Substitutions in a nanobody against a Bacillota ATP-binding protein

The target, an ATP-binding protein from Bacillota: METVSLVIPSDPKYVTTLRLVTASIARKMGFDIEAVDDLRVCVSEAVNYLFPFNDQIQVKFSEEEDRIVITIIAKAPFDDSKEGRLHRMIMESLLDGVEDREDGLVLSKGL

The starting nanobody, numbered sequentially along its chain: DVQLVESGGGLVQPGGSLRLSCAASESNFGEYPMAWYRQGPGEQRELVAVILVNGITLYADSVKGRFTISRDNAKNMVYLLMSNLRPEDTAVYYCNRLGDDPWGQGTQVTVSS

This is the structural model for those sequences.
């Protein structure tokens, strides 16, 4: 699968667009309804947390064998604050992988 | 598609307890993780408690040990039992499918000494 990239301004009105793109890609890859919902939730929670730190956020979708890989490029990845920690725990409970990076966050889930 | 109605808020003394309820209008709500958020005066909405499909619960540090989230999937209900309430817990409380739109109207909790 070729990489799909989306850049959105840090404005809550574009979260719906991101969720629709996420759902479309995940369904095309063969994820069931529950997994699609989990991916939508995690992507929207991640960008909503990152909005205050960024003017815009880039989200890349790729496939690694039987896994969707969602790369979020943004400043100020999840920190040790109470809110950052809770959001991360949610994503770790719903996804197979949550990886912090200096320049963002990588989310992944297997079929 | 999904409508969420929060209730059970009110005025309570510090140290008191309240039980908030959240009714979902349709669909199999037990198939989704659910959360309670709160928004104090002039603040952004913050995540307070989460209950996952498998029953695991997660809490913000500010409410651990005082708040308990639970659900009744047969009735499509989510609850937040709040005990040992403090003035800083004063907020409008919302239930939600982990940040999904749209949001309900919320229920006001006021803790006043």
């Amino acid at each position: 699968m070729e990489t799909v990239s989306l850049v959105i301004p840090s404005d809550p009105k574009y979260v719906t667009t991101l969720r629709l793109v996420t759902a479309s890609i995940a369904r095309k890859m063969g994820f069931d309804i529950e997994a699609v919902d989990d991916l939508r939730v995690c992507v929207s929670e991640a960008v909503n947390y990152l909005f205050p730190f960024n003017d815009q956020i880039q989200v890349k979708f790729s496939e690694e064998e039987d896994r969707i890989v969602i790369t979020i490029i943004a400043k100020a990845p999840f920190d040790d604050s109470k809110e950052g920690r809770l959001h991360r725990m949610i994503m770790e409970s719903l996804l197979d992988g949550v990886e912090d990076r200096e320049d963002g966050l990588v989310l992944s889930k297997g079929l | 598609d999904v409508q969420l109605v929060e209730s059970g808020g009110g005025l309570v003394q510090p140290g008191g307890s309240l039980r908030l309820s959240c009714a979902a209008s349709e669909s199999n709500f037990g198939e989704y993780p659910m959360a309670w958020y709160r928004q104090g005066p002039g603040e952004q909405r913050e995540l307070v408690a989460v209950i996952l499909v498998n029953g695991i619960t997660l809490y913000a540090d500010s409410v651990k040990g005082r708040f308990t989230i639970s659900r009744d999937n047969a009735k499509n209900m989510v609850y937040l039992l709040m005990s040992n309430l403090r003035p800083e817990d004063t907020a409008v409380y919302y239930c939600n499918r982990l940040g999904d739109d749209p949001w309900g109207q919320g229920t006001q909790v006021t803790v006043s000494s």

Every structure and every change in binding described here is computed, not measured.

1. Problem: Is Leu58Thr, in the binder's CDR2, predicted to harm or help the complex? Solution: Harm it. Threonine is shorter and more polar than leucine, but neither design can be placed reliably on the target, so contacts offer no explanation. The starting design remains the reference, the best so far, from which each variant is made.

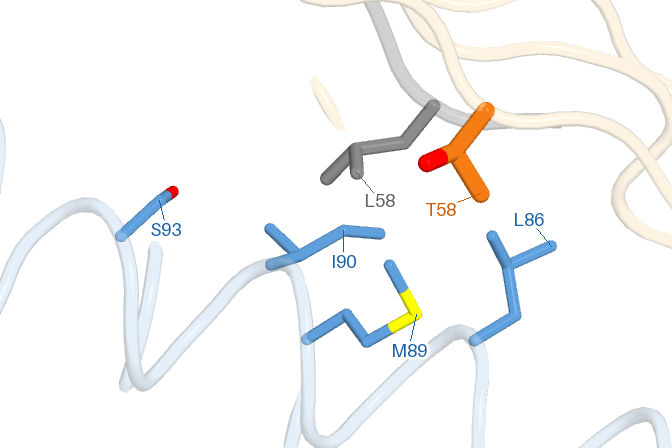
Leu58Thr, with the old side chain gray, the new one orange, and target Leu86, Met89, Ile90 and Ser93 blue. Dashes in these pictures mark polar contacts in a single prediction; the text follows the consensus of the predictions, so the two can differ.

2. Problem: Is the combination of Tyr32Met in CDR1 with Leu52Trp and Tyr59Arg in CDR2 predicted to be affinity-enhancing, affinity-reducing or affinity-neutral? Solution: Affinity-reducing. Size and charge change together and the binding geometry stays uncertain, so no single substitution can be blamed.

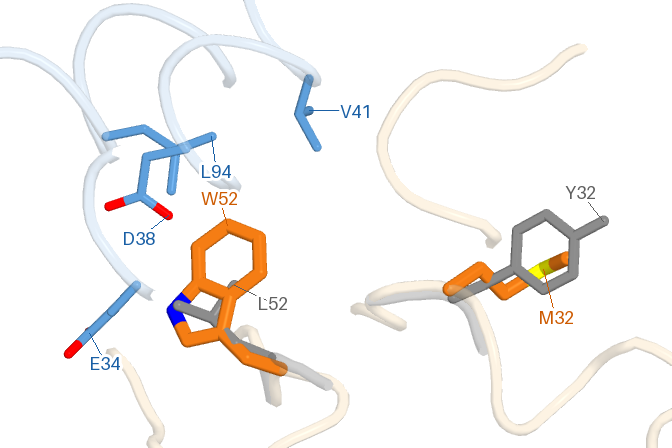
Leu52Trp and Tyr32Met with target Glu34, Asp38, Val41 and Leu94, the old binder overlaid on the variant's pose.

3. Problem: Does the Leu58Val variant lose predicted affinity? Solution: Yes. Valine is still hydrophobic, but shorter and branched nearer the backbone. Hydrophobicity alone seems insufficient here, although there are no dependable contacts to show why.

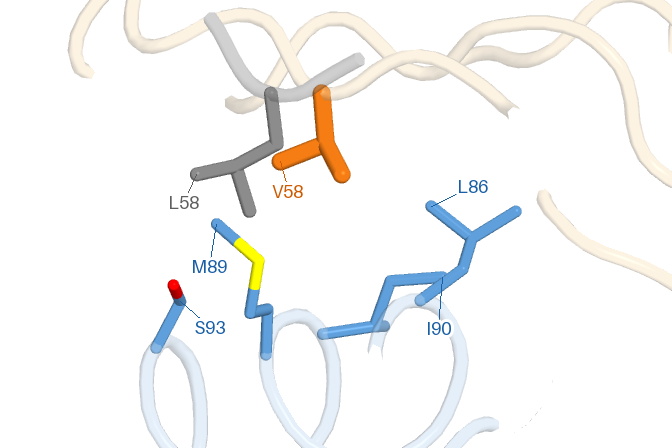
Leu58Val with target Leu86, Met89, Ile90 and Ser93.

4. Problem: Is Leu58Tyr harmful or helpful to the modelled complex? Solution: Harmful. A larger aromatic side chain also fails to replace leucine. This suggests that shape matters, though the binder's placement remains unresolved.

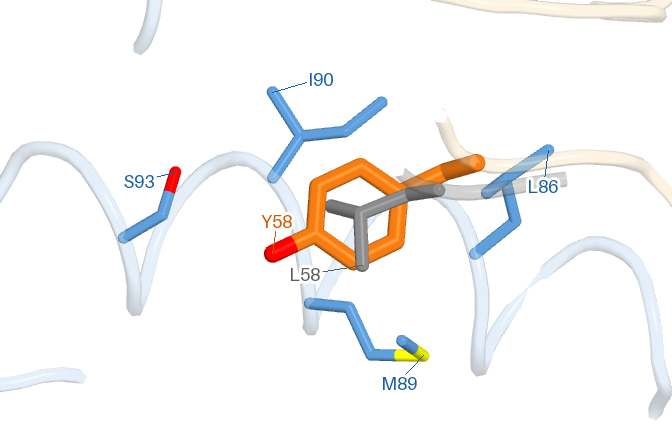
Leu58Tyr with target Leu86, Met89, Ile90 and Ser93.

5. Problem: Do Tyr32Leu, Leu58Asn and Tyr59His together enhance, reduce or preserve predicted affinity? Solution: They reduce it. Losing binder Leu58 may contribute, given the single substitutions there, but the effects cannot be separated and there is no trustworthy interface to inspect.

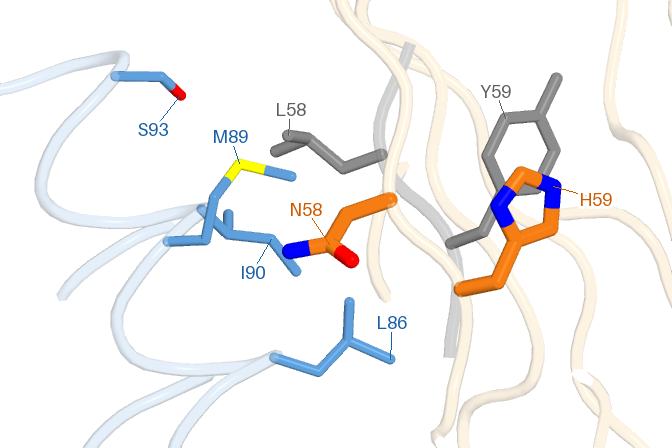
Leu58Asn and Tyr59His with target Leu86, Met89, Ile90 and Ser93.

6. Problem: Does Gly99Ser, in CDR3, cost the binder predicted affinity? Solution: No, it brings a gain, and the binder now takes a credible position on the target. Ser99 makes a backbone hydrogen bond to target Arg19, rests against Ser44 and hydrogen-bonds to Glu45. Serine adds a small hydroxyl suited to this polar patch and may also steady the loop, being less flexible than glycine. This variant becomes the reference.

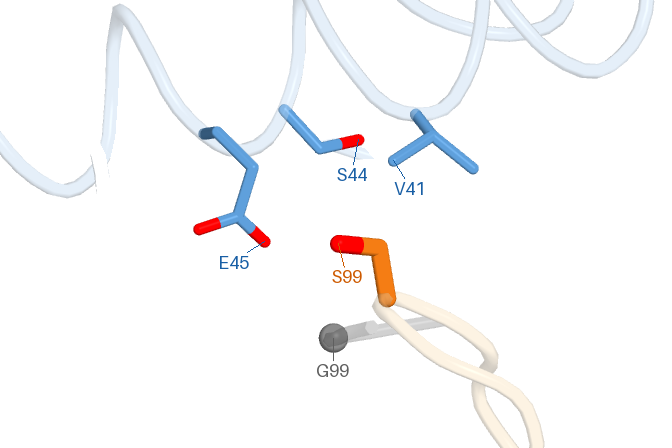
Gly99Ser with target Val41, Ser44 and Glu45.

7. Problem: Is Ser99Glu expected to harm or help the complex? Solution: Harm it. Glutamate forms salt bridges with target Arg19 and Arg40, but gives up serine's hydrogen bonds and brings a negative charge near target Asp37. Those costs appear to outweigh the new ion pairs.

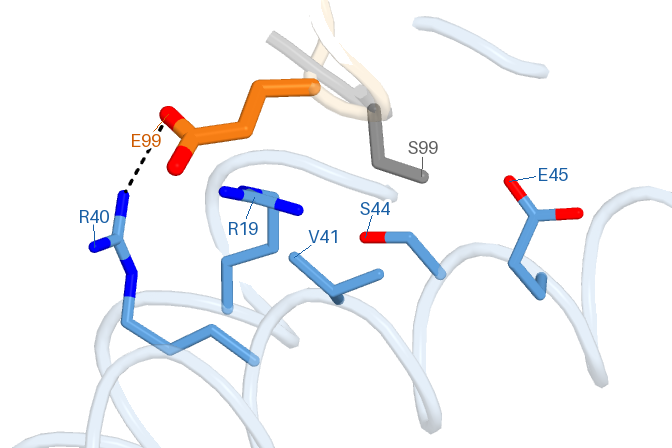
Ser99Glu with target Arg19, Arg40, Val41, Ser44 and Glu45.

8. Problem: Is Ser99Val computed to be affinity-enhancing, affinity-reducing or affinity-neutral? Solution: Affinity-reducing, and the binder's placement becomes uncertain. Valine has no hydroxyl to offer target Glu45, and its branched, nonpolar side chain probably suits these polar surroundings poorly.

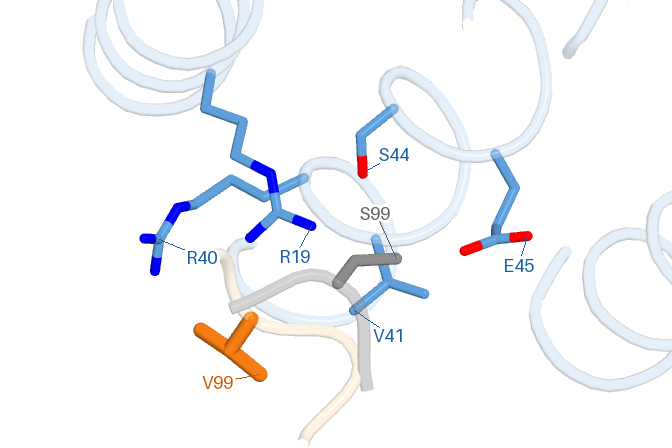
Ser99Val with target Arg19, Arg40, Val41, Ser44 and Glu45.

9. Problem: Does the Tyr59Asn variant lose predicted affinity? Solution: Yes, a great deal, and no reliable complex emerges. Binder Tyr59 only grazes target Leu86, which hardly explains so large a loss. Its ring may instead support the binder's own structure around CDR2.

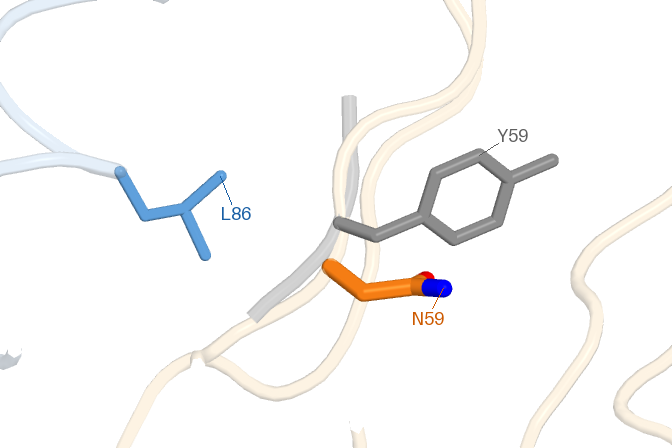
Tyr59Asn with target Leu86.

10. Problem: Is Ser99Pro harmful or helpful to the modelled complex? Solution: Very harmful, leaving the binding geometry unresolved. Serine hydrogen-bonds to target Arg19 and Glu45, whereas proline has neither a hydroxyl nor a backbone NH. Its ring may also force CDR3 into an unsuitable shape.

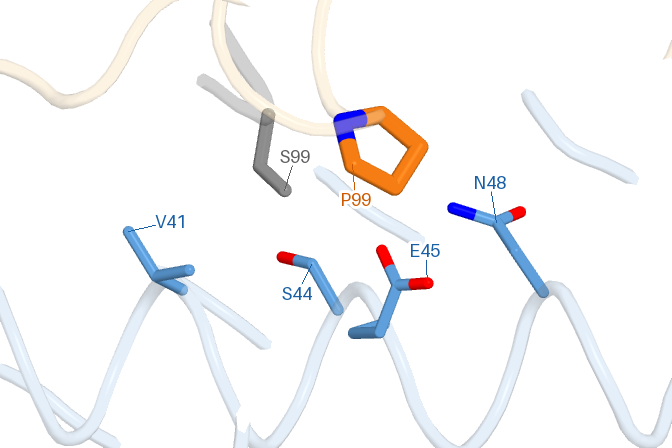
Ser99Pro with target Val41, Ser44, Glu45 and Asn48.

11. Problem: Does Leu52Phe enhance, reduce or preserve predicted affinity? Solution: It reduces it. This CDR2 leucine just brushes target Ser93, and the variant cannot be positioned with confidence. A bulky, rigid ring may fit less well, though that light contact is weak evidence.

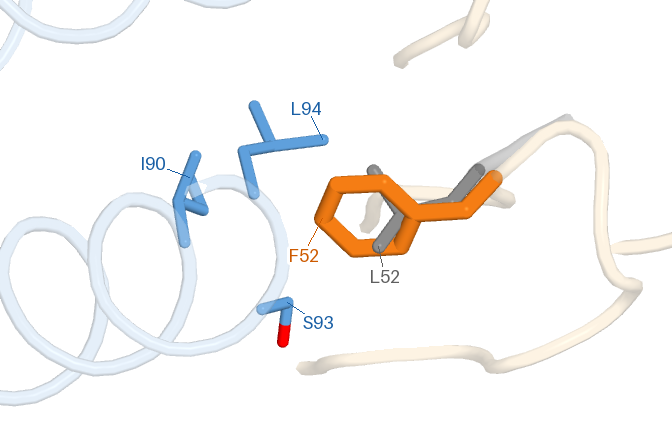
Leu52Phe with target Ile90, Ser93 and Leu94.

12. Problem: Does the Leu52Gln variant lose predicted affinity? Solution: Yes, heavily, and its placement is unclear. Leucine's marginal contact with target Ser93 does not account for this. Since polar glutamine fares worse than phenylalanine, the position seems to favor a hydrophobic side chain.

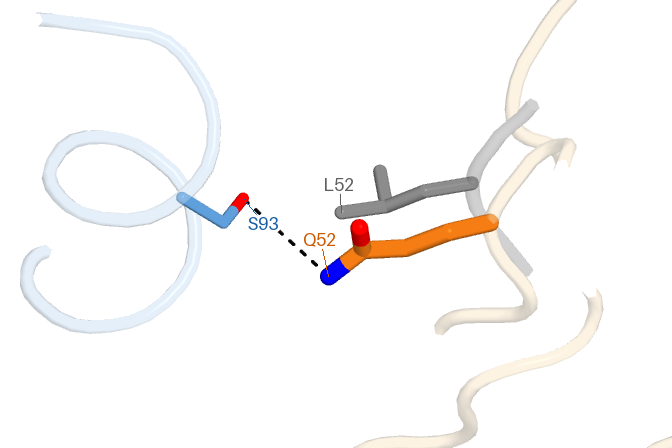
Leu52Gln with target Ser93.

13. Problem: Is Val50Lys, in CDR2, predicted to harm or help the complex? Solution: Harm it severely. Val50 sits against Ile90 on a target helix, while the lysine variant finds no convincing arrangement. Burying a long, charged side chain at a hydrophobic contact is probably costly.

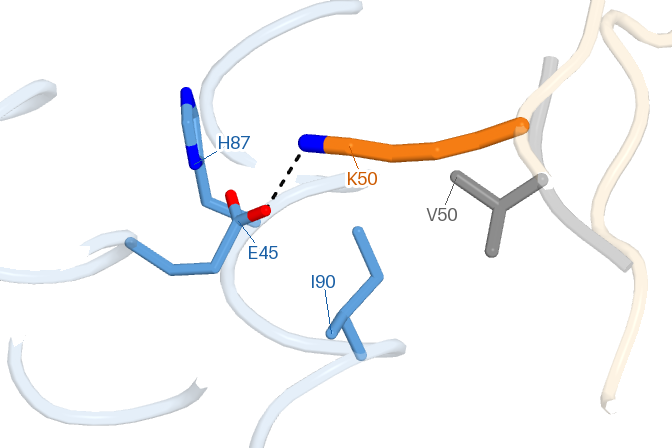
Val50Lys with target Glu45, His87 and Ile90.

14. Problem: Is Leu58His expected to be affinity-enhancing, affinity-reducing or affinity-neutral? Solution: Affinity-reducing. In the reference, Leu58 nestles against target Met89 and Ile90; with histidine, the interface is uncertain. Leucine seems to match this nonpolar surface in both shape and chemistry, which would also fit the earlier losses with threonine, valine and tyrosine.

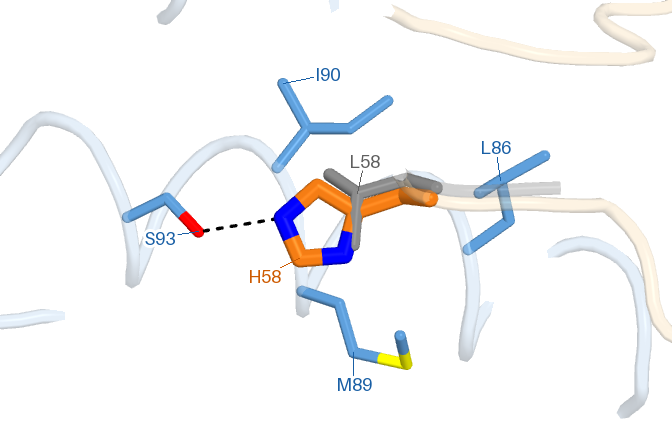
Leu58His with target Leu86, Met89, Ile90 and Ser93.

15. Problem: Does Pro33His, in CDR1, cost the binder predicted affinity? Solution: No, it brings a large gain. Proline has no persistent contact with the target, whereas histidine hydrogen-bonds to target Asp38 and lies against Leu94. Its ring appears to serve both neighbors, offering a nitrogen to the acid and a flat face to the leucine. The reference now carries Pro33His and Gly99Ser.

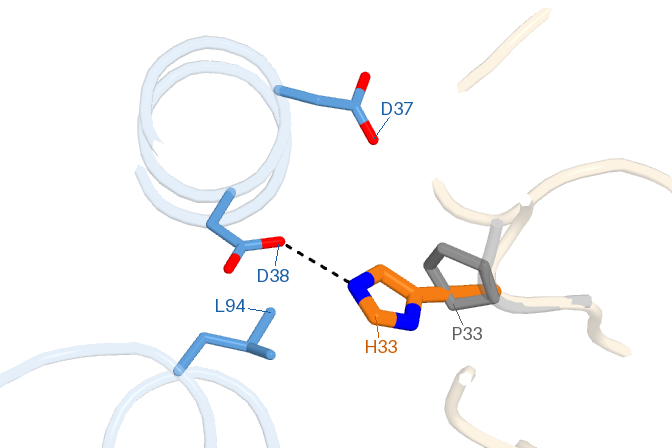
Pro33His with target Asp37, Asp38 and Leu94.

16. Problem: Are Asn54Ser and Ile56Lys in CDR2, together with Asp100Ser in CDR3, harmful or helpful to the modelled complex? Solution: Helpful. None of the old residues engages the target consistently, nor does the new Ser54. Lys56 gains a hydrogen bond to target Ser93, and Ser100 lightly touches target Arg19 and Arg40. The added bond may contribute, but no substitution is tested alone. All three pass into the reference.

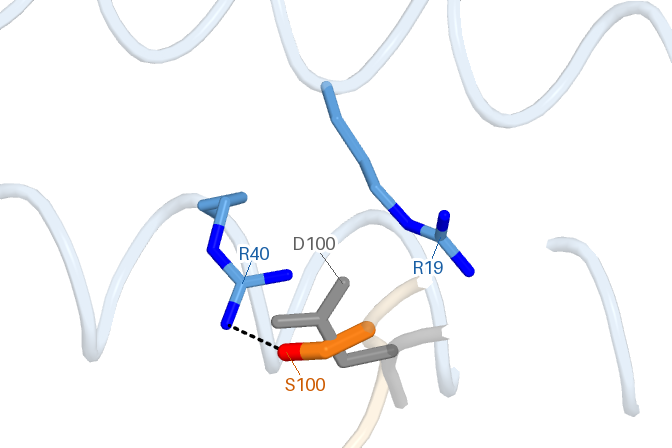
Asp100Ser with target Arg19 and Arg40.

17. Problem: Does His33Arg enhance, reduce or preserve predicted affinity? Solution: It reduces it sharply. Histidine contacts target Asp38 and Leu94. Arginine forms salt bridges with target Asp37 and Asp38, hydrogen-bonds to the Asp37 backbone and presses against Asp38, Val41 and Leu94. Binder Leu47 also gains contact with target Ile90. However, binder Ser99 loses its packing against target Val41, and binder Asp101 loses its salt bridge with target Arg19. The longer side chain may shift the binder, gaining local contacts at the expense of CDR3.

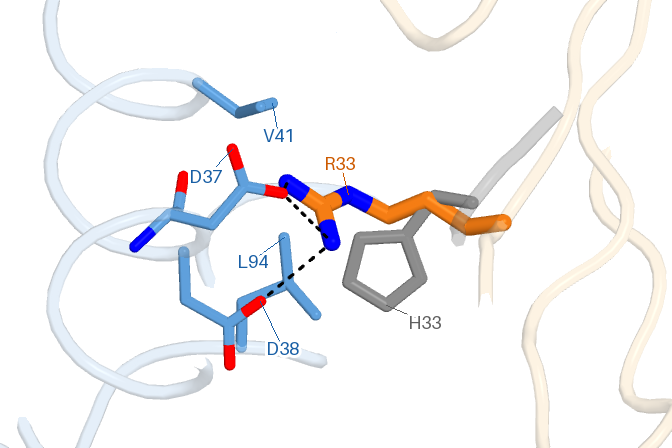
His33Arg with target Asp37, Asp38, Val41 and Leu94.

18. Problem: Does the variant combining His33Gly, Leu52Phe and the CDR3 substitution Arg97Lys lose predicted affinity? Solution: Yes, by a wide margin, and it has no dependable binding geometry. In the reference, His33 bonds to target Asp38, both His33 and Leu52 lean on target Leu94, and Arg97 lies near the like-charged target Arg40. Glycine removes the histidine ring, phenylalanine has already proved unfavorable alone, and lysine keeps the positive charge. The first two are plausible causes, but their shares are unknown.

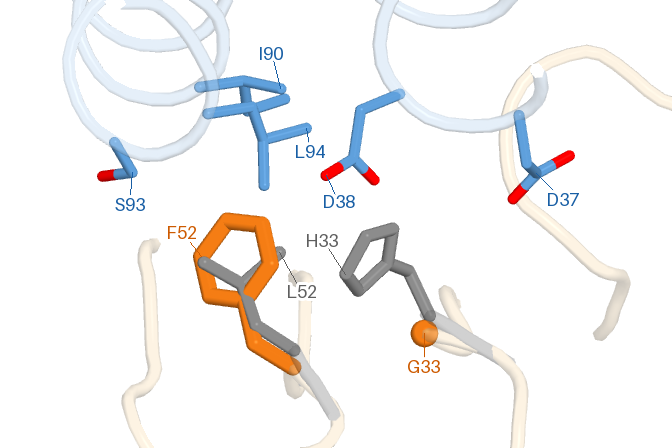
Leu52Phe and His33Gly with target Asp37, Asp38, Ile90, Ser93 and Leu94, the variant overlaid on the reference's pose.

19. Problem: Is Asn28Pro, in CDR1, predicted to harm or help the complex? Solution: Neither; it is roughly neutral. Neither residue makes lasting contact with the target, and the loop apparently tolerates proline here. The substitution is not carried forward.

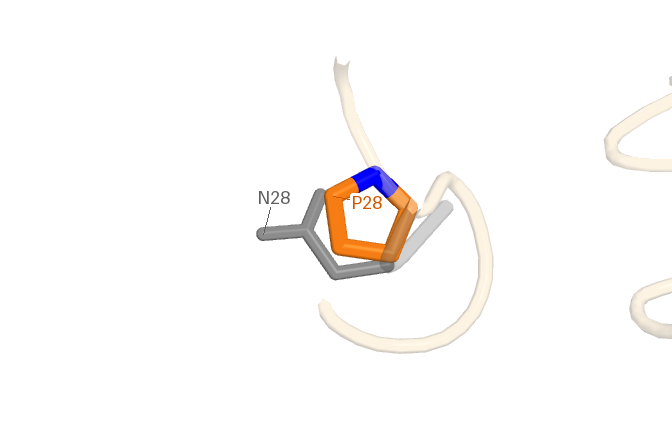
Asn28Pro, with no target residue near enough to be drawn.

The best design overall is variant 16, carrying Pro33His, Asn54Ser, Ile56Lys, Gly99Ser and Asp100Ser. It is predicted to bind far better than the starting design, and its interface is modelled with moderate confidence.

Its sequence: DVQLVESGGGLVQPGGSLRLSCAASESNFGEYHMAWYRQGPGEQRELVAVILVSGKTLYADSVKGRFTISRDNAKNMVYLLMSNLRPEDTAVYYCNRLSSDPWGQGTQVTVSS

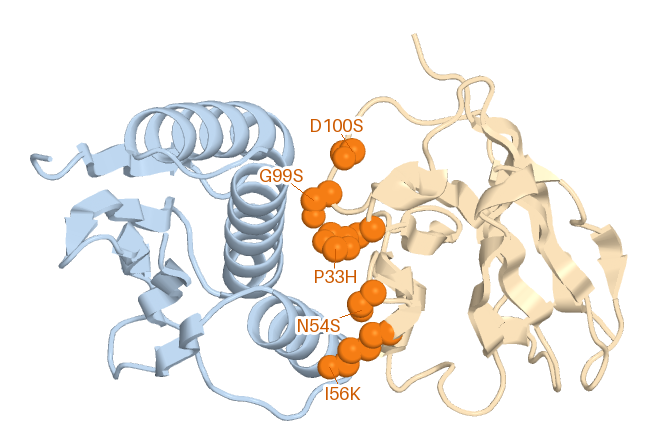
The whole final complex, with the target pale blue, the binder pale orange and the side chains that differ from the start as orange spheres.

The predictions favor a binder that combines well-fitted polar contacts with aliphatic packing against the target's helices. The clearest gains come from binder positions 33 and 99. Histidine at 33 spans target Asp38 and Leu94. Serine at 99, in the final complex, makes backbone hydrogen bonds to target Arg19 and Arg40, hydrogen-bonds to Glu45 and rests against Val41.

The target's nonpolar surface appears to prefer medium-sized aliphatic side chains: binder Val50 meets target Ile90, Leu52 meets target Leu94, and Leu58 meets target Met89 and Ile90. Binder Tyr59 is also worth keeping, although its contacts do not reveal why.

Other contacts are modelled but not tested individually. Binder Leu47 covers target Leu86, and binder Leu98 covers target Val41 and Ile90. Binder Lys56 hydrogen-bonds to target Ser93, while binder Asp61 and Asp101 form salt bridges with target Arg85 and Arg19, respectively. Like charges remain close between binder Glu46 and target Glu83, and between binder Arg97 and target Arg40; whether relieving them would help is unknown.

On the binder, the predictions argue against lysine at 50, polar or aromatic replacements at 52 and 58, shorter side chains at 58, and asparagine at 59. They also disfavor glycine, valine, proline and glutamate at 99, and proline and arginine at 33. Extra salt bridges are no guarantee of better predicted binding when they displace contacts that already fit.